The target, a short-subunit dehydrogenase: MKRTEYKTALVTGAASGLGWEFSKILAKNNFNLVLIDINIHKLHEAKKLIERKHTVKVITLVKDLSRPNISEEIFKDINTIDILINNAGFGVFGHFVNTSWKSESKMLDLHIKTTTELTKKALEIMTEQGYGKILNVASMAAFQPGPLMSIYYASKAYILSFSLAIANELKGTGVTVTALCPGQTKTNFQKVVSASSSPNKIKFNMSDAKTVASYGYAALIKGKAIAIPGFLNRFLALLTRFIPRNTVTAIVRKIQEKNRSKIILQK

The starting design, a 70-residue minibinder: MLEEIYKDKSGKYYKFFKRLYDKFLQFLKENADGKVDDDNIDYYVERFKREYPEDMKELRKIAKEYLKDD

The site is a largely helical, hydrophobic stretch of the target running from F231 to I255, bordered by Y215 and the basic residues K224, R234, R241 and K254. Throughout, residues numbered up to 70 belong to the binder and higher numbers to the target. Every structure and every effect on binding described here is computed, not measured. Each variant is made from the working design, the best so far, and compared with it.

Is the combination of L2→A, I41→A and A63→E harmful or helpful? Very harmful, the prediction says. The variant has no reliable bound model, so only the old contacts offer clues. L2 lies against target L236, L239 and I243, I41 against F231 and R234, and A63 against I243. Shortening two hydrophobic side chains and placing a charge beside I243 could each be costly. The starting design stays.

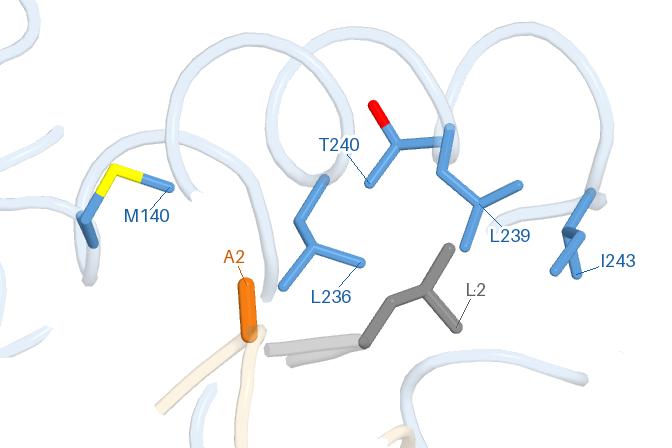
L2→A near target L236, L239 and I243, with the old side chain in gray, the new one in orange and target residues in blue. Only one of the repeated predictions is pictured each time, with dashes for its possible hydrogen bonds; some don't hold up in repeat predictions, and the text doesn't count them.

How would you evaluate the effect of L2→S on affinity? Predicted affinity decreases. In the first helix, serine keeps the contact with target L236 but no longer reaches L239 or I243, and the neighbouring M1 loses I251. A new contact between binder L25 and target F204 apparently does not compensate. This patch seems to favor a larger, nonpolar side chain, and L2 is retained.

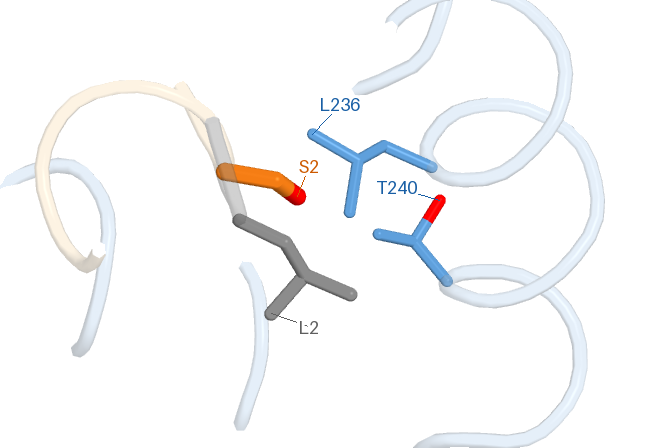
L2→S beside target L236 and T240, with the old binder laid onto the new pose.

If you tried L59→H with D70→M, what would you anticipate for binding? A steep predicted decline. L59, in the fourth helix, rests on target L239 and I243, while the terminal D70 only grazes K254. The variant cannot be placed on the target with confidence. A polar histidine between aliphatic side chains is a plausible cause, though the two mutations are not separated. Neither is kept.

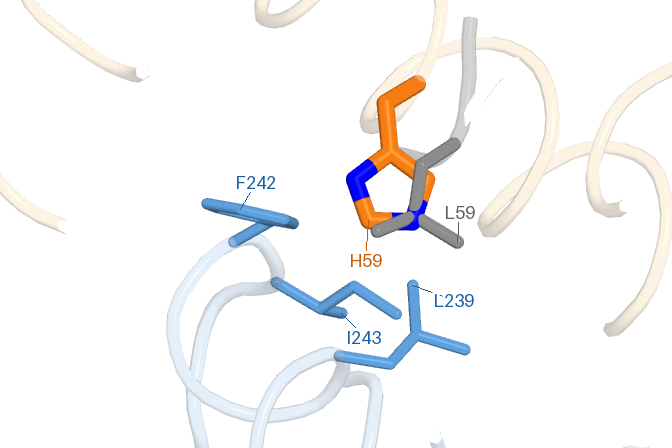
L59→H among target L239, F242 and I243.

Might the F17→L variant be expected to bind more poorly? No; it is predicted to bind better. F17, in the second helix, makes no consistent contact with the target, and leucine only brushes L236. So slight a contact hardly explains the gain; perhaps leucine lets the binder's helices settle together more favorably. F17→L enters the working design.

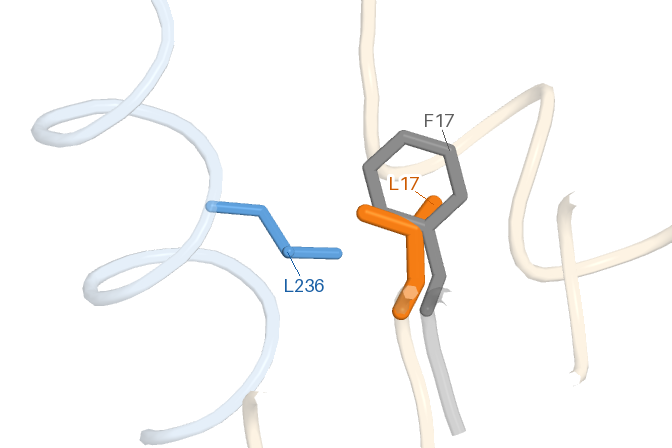
F17→L near target L236.

Suppose D38→F were present. Would this become a poorer binder? Yes, a far poorer one in the model. From the loop before the third helix, D38 hydrogen-bonds to target Y215 and forms a salt bridge with K224. Phenylalanine can do neither and leans on R234 instead. Polar bonds seem to be worth more here than added hydrophobic surface, so the mutation is dropped.

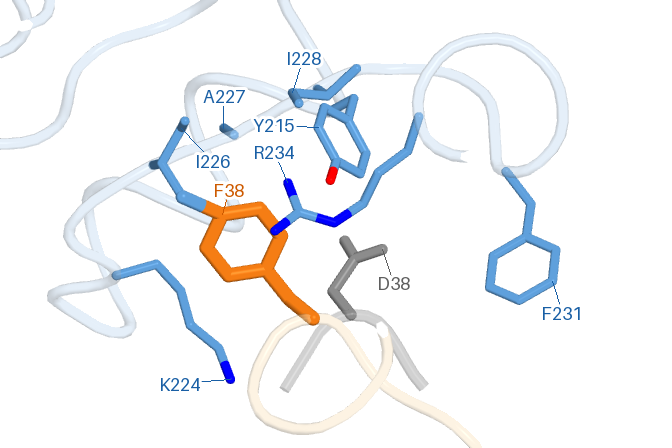
D38→F with target Y215, K224, I226 and R234 among the surrounding residues.

If we swap in D39→E, does the binder hold onto the target any differently? Not really; predicted binding is about the same. Either acid at this loop position forms a salt bridge with target K224, and the flexible lysine presumably accommodates the extra methylene. Binder D70 also settles against K254, to no evident benefit. The working design is unchanged.

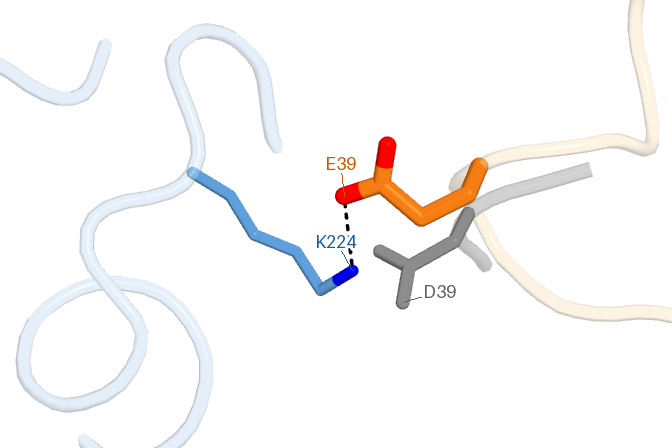
D39→E beside target K224.

Is G34→V together with L59→F harmful or helpful? Harmful, by the prediction. Loop position 34 has no lasting target contact either way, and F59 meets the same L239 and I243 as leucine. Although M1 and I5 gain contacts, L2 loses target L239 and I243, and Y6 loses L236. The larger ring may crowd the first helix, or valine may strain a loop suited to glycine. Both are set aside.

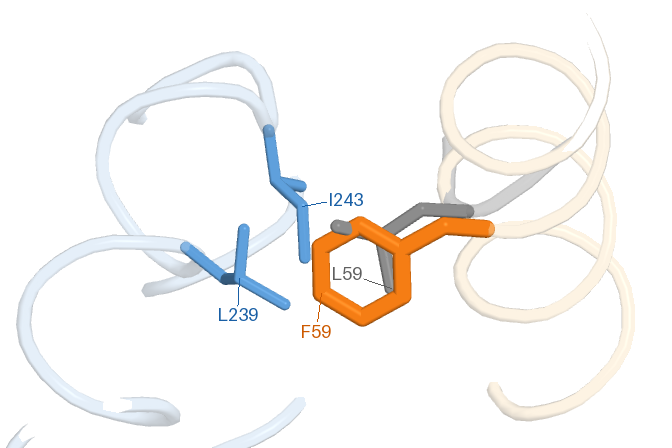
L59→F against target L239 and I243.

What effect does I5→A have on affinity for the target? Computed affinity falls. I5, in the first helix, lightly touches target I251 and I255, whereas alanine only skims I255. Binder E3 picks up M140. These small changes explain little, though isoleucine may help fill the edge of the interface or brace the binder's own fold. I5 stays.

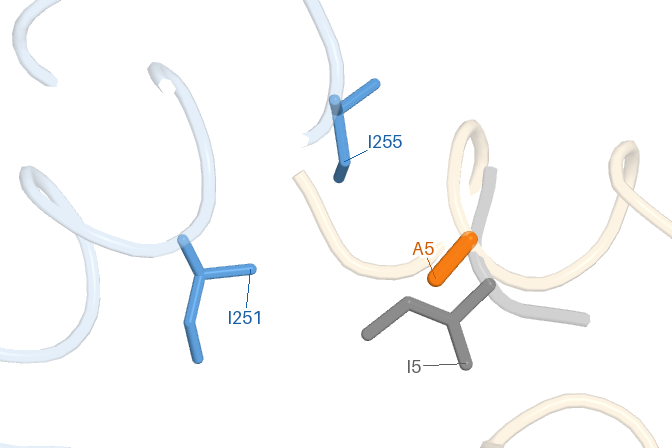
I5→A near target I251 and I255.

If you tried Y6→F and Y66→F together, what outcome would you anticipate? A decline in predicted binding. Each mutation removes a hydroxyl. In the first helix, F6 keeps target L232 but loses L236, while L2 loses L239 and M1 gains T240. In the fourth, F66 retains I251 and K254, including the backbone hydrogen bond, and adds I255. The lost contacts point toward position 6 without proving it responsible. Both tyrosines remain.

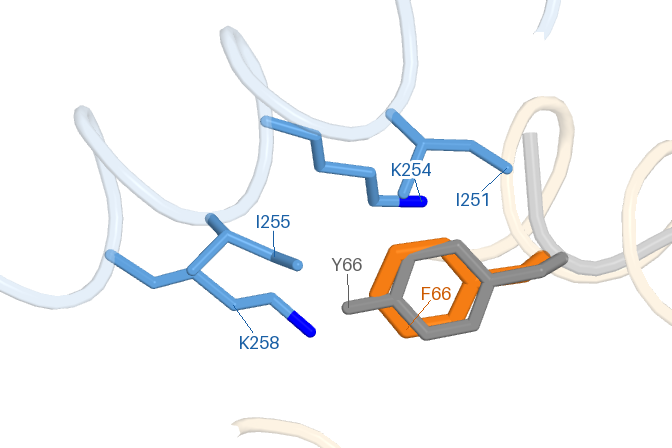
Y66→F alongside target I251, K254, I255 and K258.

Might a variant with L20→G, D33→S and E51→L be expected to bind more poorly? Yes, much poorer binding is expected. Positions 33 and 51 have no regular target contact before or after. L20, in the second helix, covers target F235 and L239, while glycine scarcely reaches F235 and may also loosen the helix. L2 and Y6 lose contacts too, and the salt bridge from D8 to target K258 disappears. L20→G is the likeliest cause, and none of the three is kept.

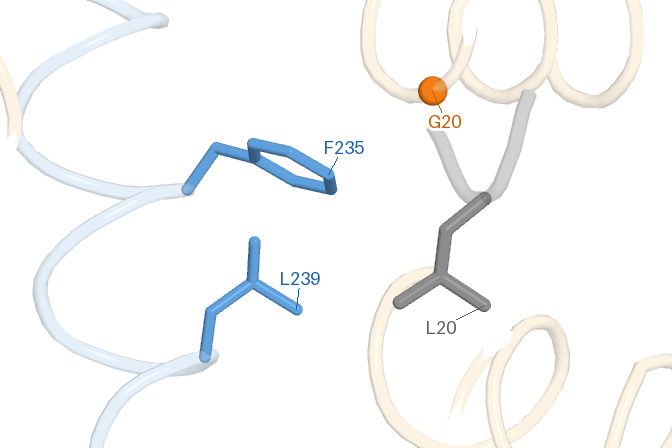
L20→G beside target F235 and L239.

Suppose the binder carried F24→D. Would it become a poorer binder? Yes, a much poorer one, as modelled. This second-helix position still meets target F235, but with a carboxylate in place of an aromatic ring, and shielding that charge from water is probably expensive. The binder shifts: M1 trades V248 and I251 for I255, L2 leaves I243, and E3 finds Q184 and L236. F24 is retained.

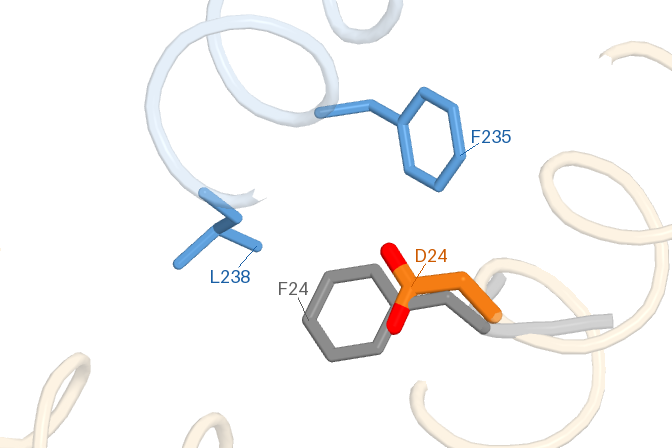
F24→D near target F235 and L238, with the old binder laid onto the new pose.

If we swap in D38→N and M56→F, does the binder hold on any differently? Yes, it is predicted to hold on better. N38 gives up the aspartate's bonds to target Y215 and K224 and hydrogen-bonds to the backbone of I226. Set beside D38→F, this suggests that hydrogen bonding matters more here than charge. F56, in the fourth helix, meets L239 and F242 as methionine does, perhaps more snugly, and Y21 and F24 both gain F231. Either mutation could account for the improvement, and both join the working design.

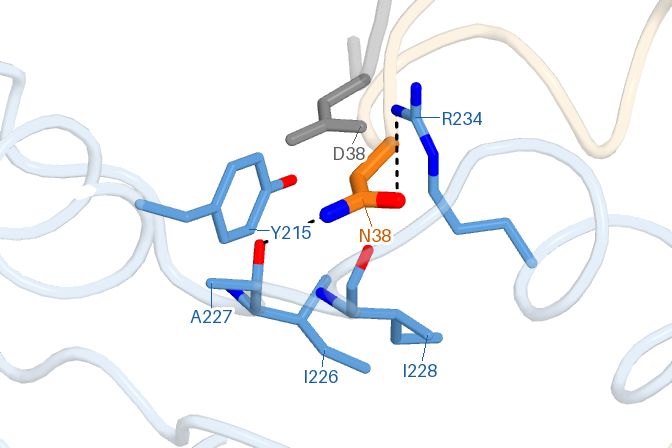
D38→N near target Y215, I226 and R234, with the old binder laid onto the new pose.

Is the set E51→N, F56→M and A63→V harmful or helpful? Strongly harmful, according to the computation. Position 51 still has no steady partner on the target, M56 keeps L239 and F242, and V63, in the fourth helix, adds I251 to its contact with I243. Yet Y6 loses L236, L20 loses L239 and F24 loses F231. Valine may wedge the surfaces apart, and removing the ring at 56 may contribute. The working design stands.

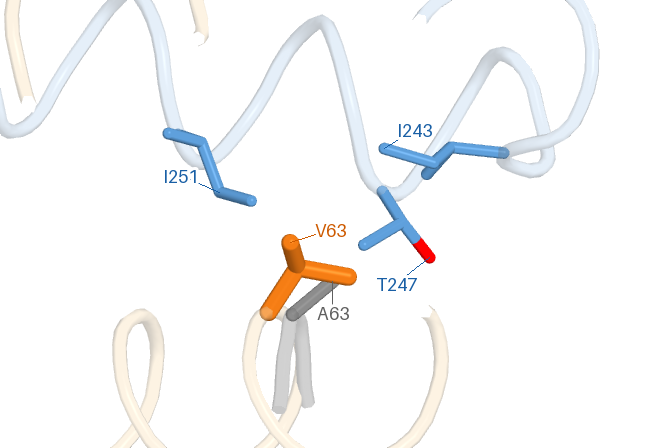
A63→V among target I243, T247 and I251.

How would you judge the effect of Y6→E, Y21→S and K49→N on affinity? Modelled affinity decreases. E6 loses the tyrosine's hold on target L232 and L236. S21, in the second helix, keeps F235 but not F231 or L232, while N49, in the third, still touches F242. The binder also moves on the target. Losing two aromatic side chains from a hydrophobic surface is the probable cause, and the variant is discarded.

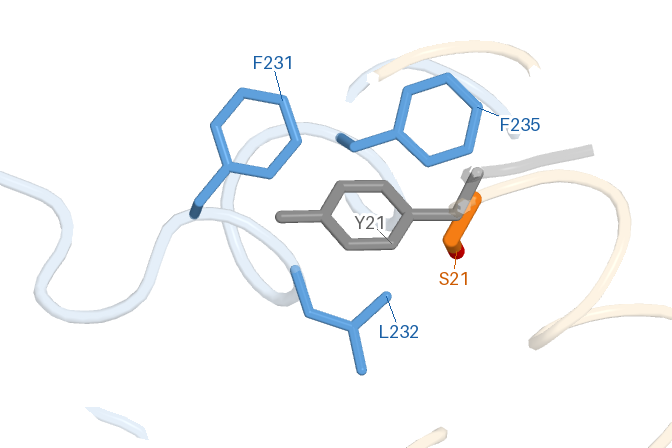
Y21→S beside target F231, L232 and F235.

If you tried R60→K, what would you anticipate? Essentially no change in predicted binding. R60, in the fourth helix, rests on target P244; lysine keeps the charge but only grazes P244 and F242. Elsewhere, the backbone of M1 gains a hydrogen bond to Q144. The differences may be minor or may cancel, and R60 stays.

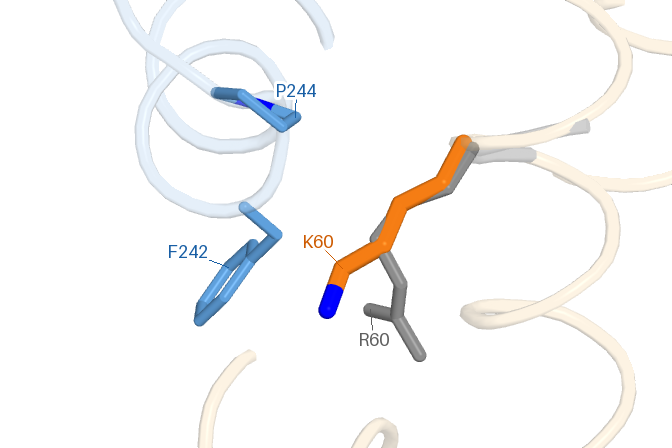
R60→K near target F242 and P244.

Might D39→E, I41→M and K49→S together be expected to weaken binding? No; better binding is expected. In the third helix, M41 keeps target F231, R234 and L238 and also reaches F235, while S49 preserves the contact with F242. E39 now lacks the salt bridge and only brushes K224 and A225. New hydrogen bonds link the backbone of N38 to R234, and R60 to the backbone of F242. Methionine's flexible reach is an attractive explanation, particularly as D39→E alone is neutral in an earlier design, but no variant isolates it. All three are carried forward.

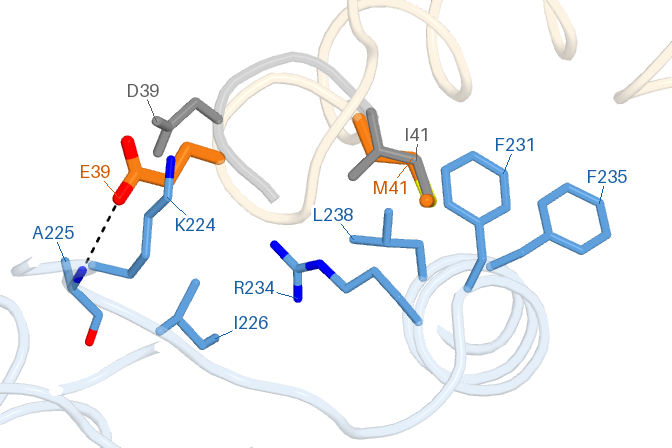
I41→M and D39→E with target K224, A225, F231, R234, F235 and L238.

Suppose F24→L and F56→M were present. Would the binder be a poorer one? Yes, it is predicted to be. L24 still meets target F235 but loses F231, and M56 keeps L239 and F242. N38 loses a hydrogen bond to Y215 and gains one to R234. Both replacements are hydrophobic, so the size or shape of a ring probably matters at one or both positions. The two phenylalanines stay.

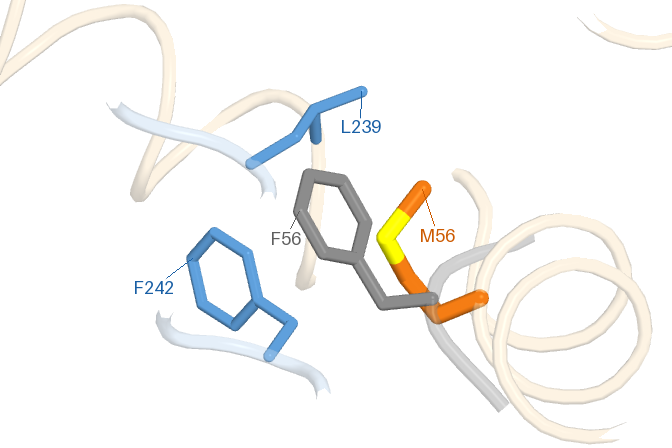
F56→M against target L239 and F242.

The best design overall carries F17→L, D38→N, D39→E, I41→M, K49→S and M56→F. It is predicted to bind far better than the starting design, and its interface is modelled with confidence.

Its sequence: MLEEIYKDKSGKYYKFLKRLYDKFLQFLKENADGKVDNENMDYYVERFSREYPEDFKELRKIAKEYLKDD

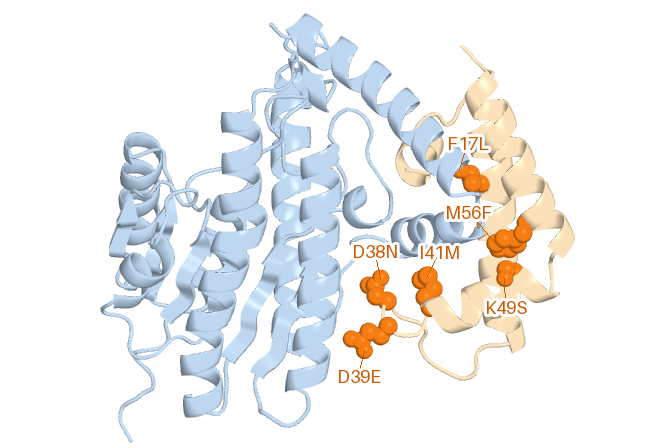
The whole final complex, with the target in pale blue, the binder in pale orange and side chains that differ from the start as orange spheres.

The predictions favor broad hydrophobic coverage of the target's helical surface. Binder L20, Y21, F24 and M41 gather around target F235, with the last three also covering F231. L2 and Y6 cover L236 and its neighbours, F56 and L59 span L239, F242 and I243, and M1, Y66 and L67 meet around I251. The preferred side chains are aromatic at 6, 21, 24 and 56, aliphatic at 2, 5, 17, 20 and 59, methionine at 41 and small at 63. Among these positions, only 2, 5, 17 and 24 are tested by single mutations, so the rest are less certain.

At the rim, the predictions favor polar partners: a hydrogen-bonding side chain at 38, near target Y215, with acids at 37 and 42 facing K224, R234 and R241 in the final model. Swaps that keep the charge are tolerated at 39 and 60. The changes to avoid are trimming the hydrophobic anchors, putting charged or polar groups against the nonpolar centre, placing phenylalanine at 38 and, more tentatively, adding bulk at 59 or 63.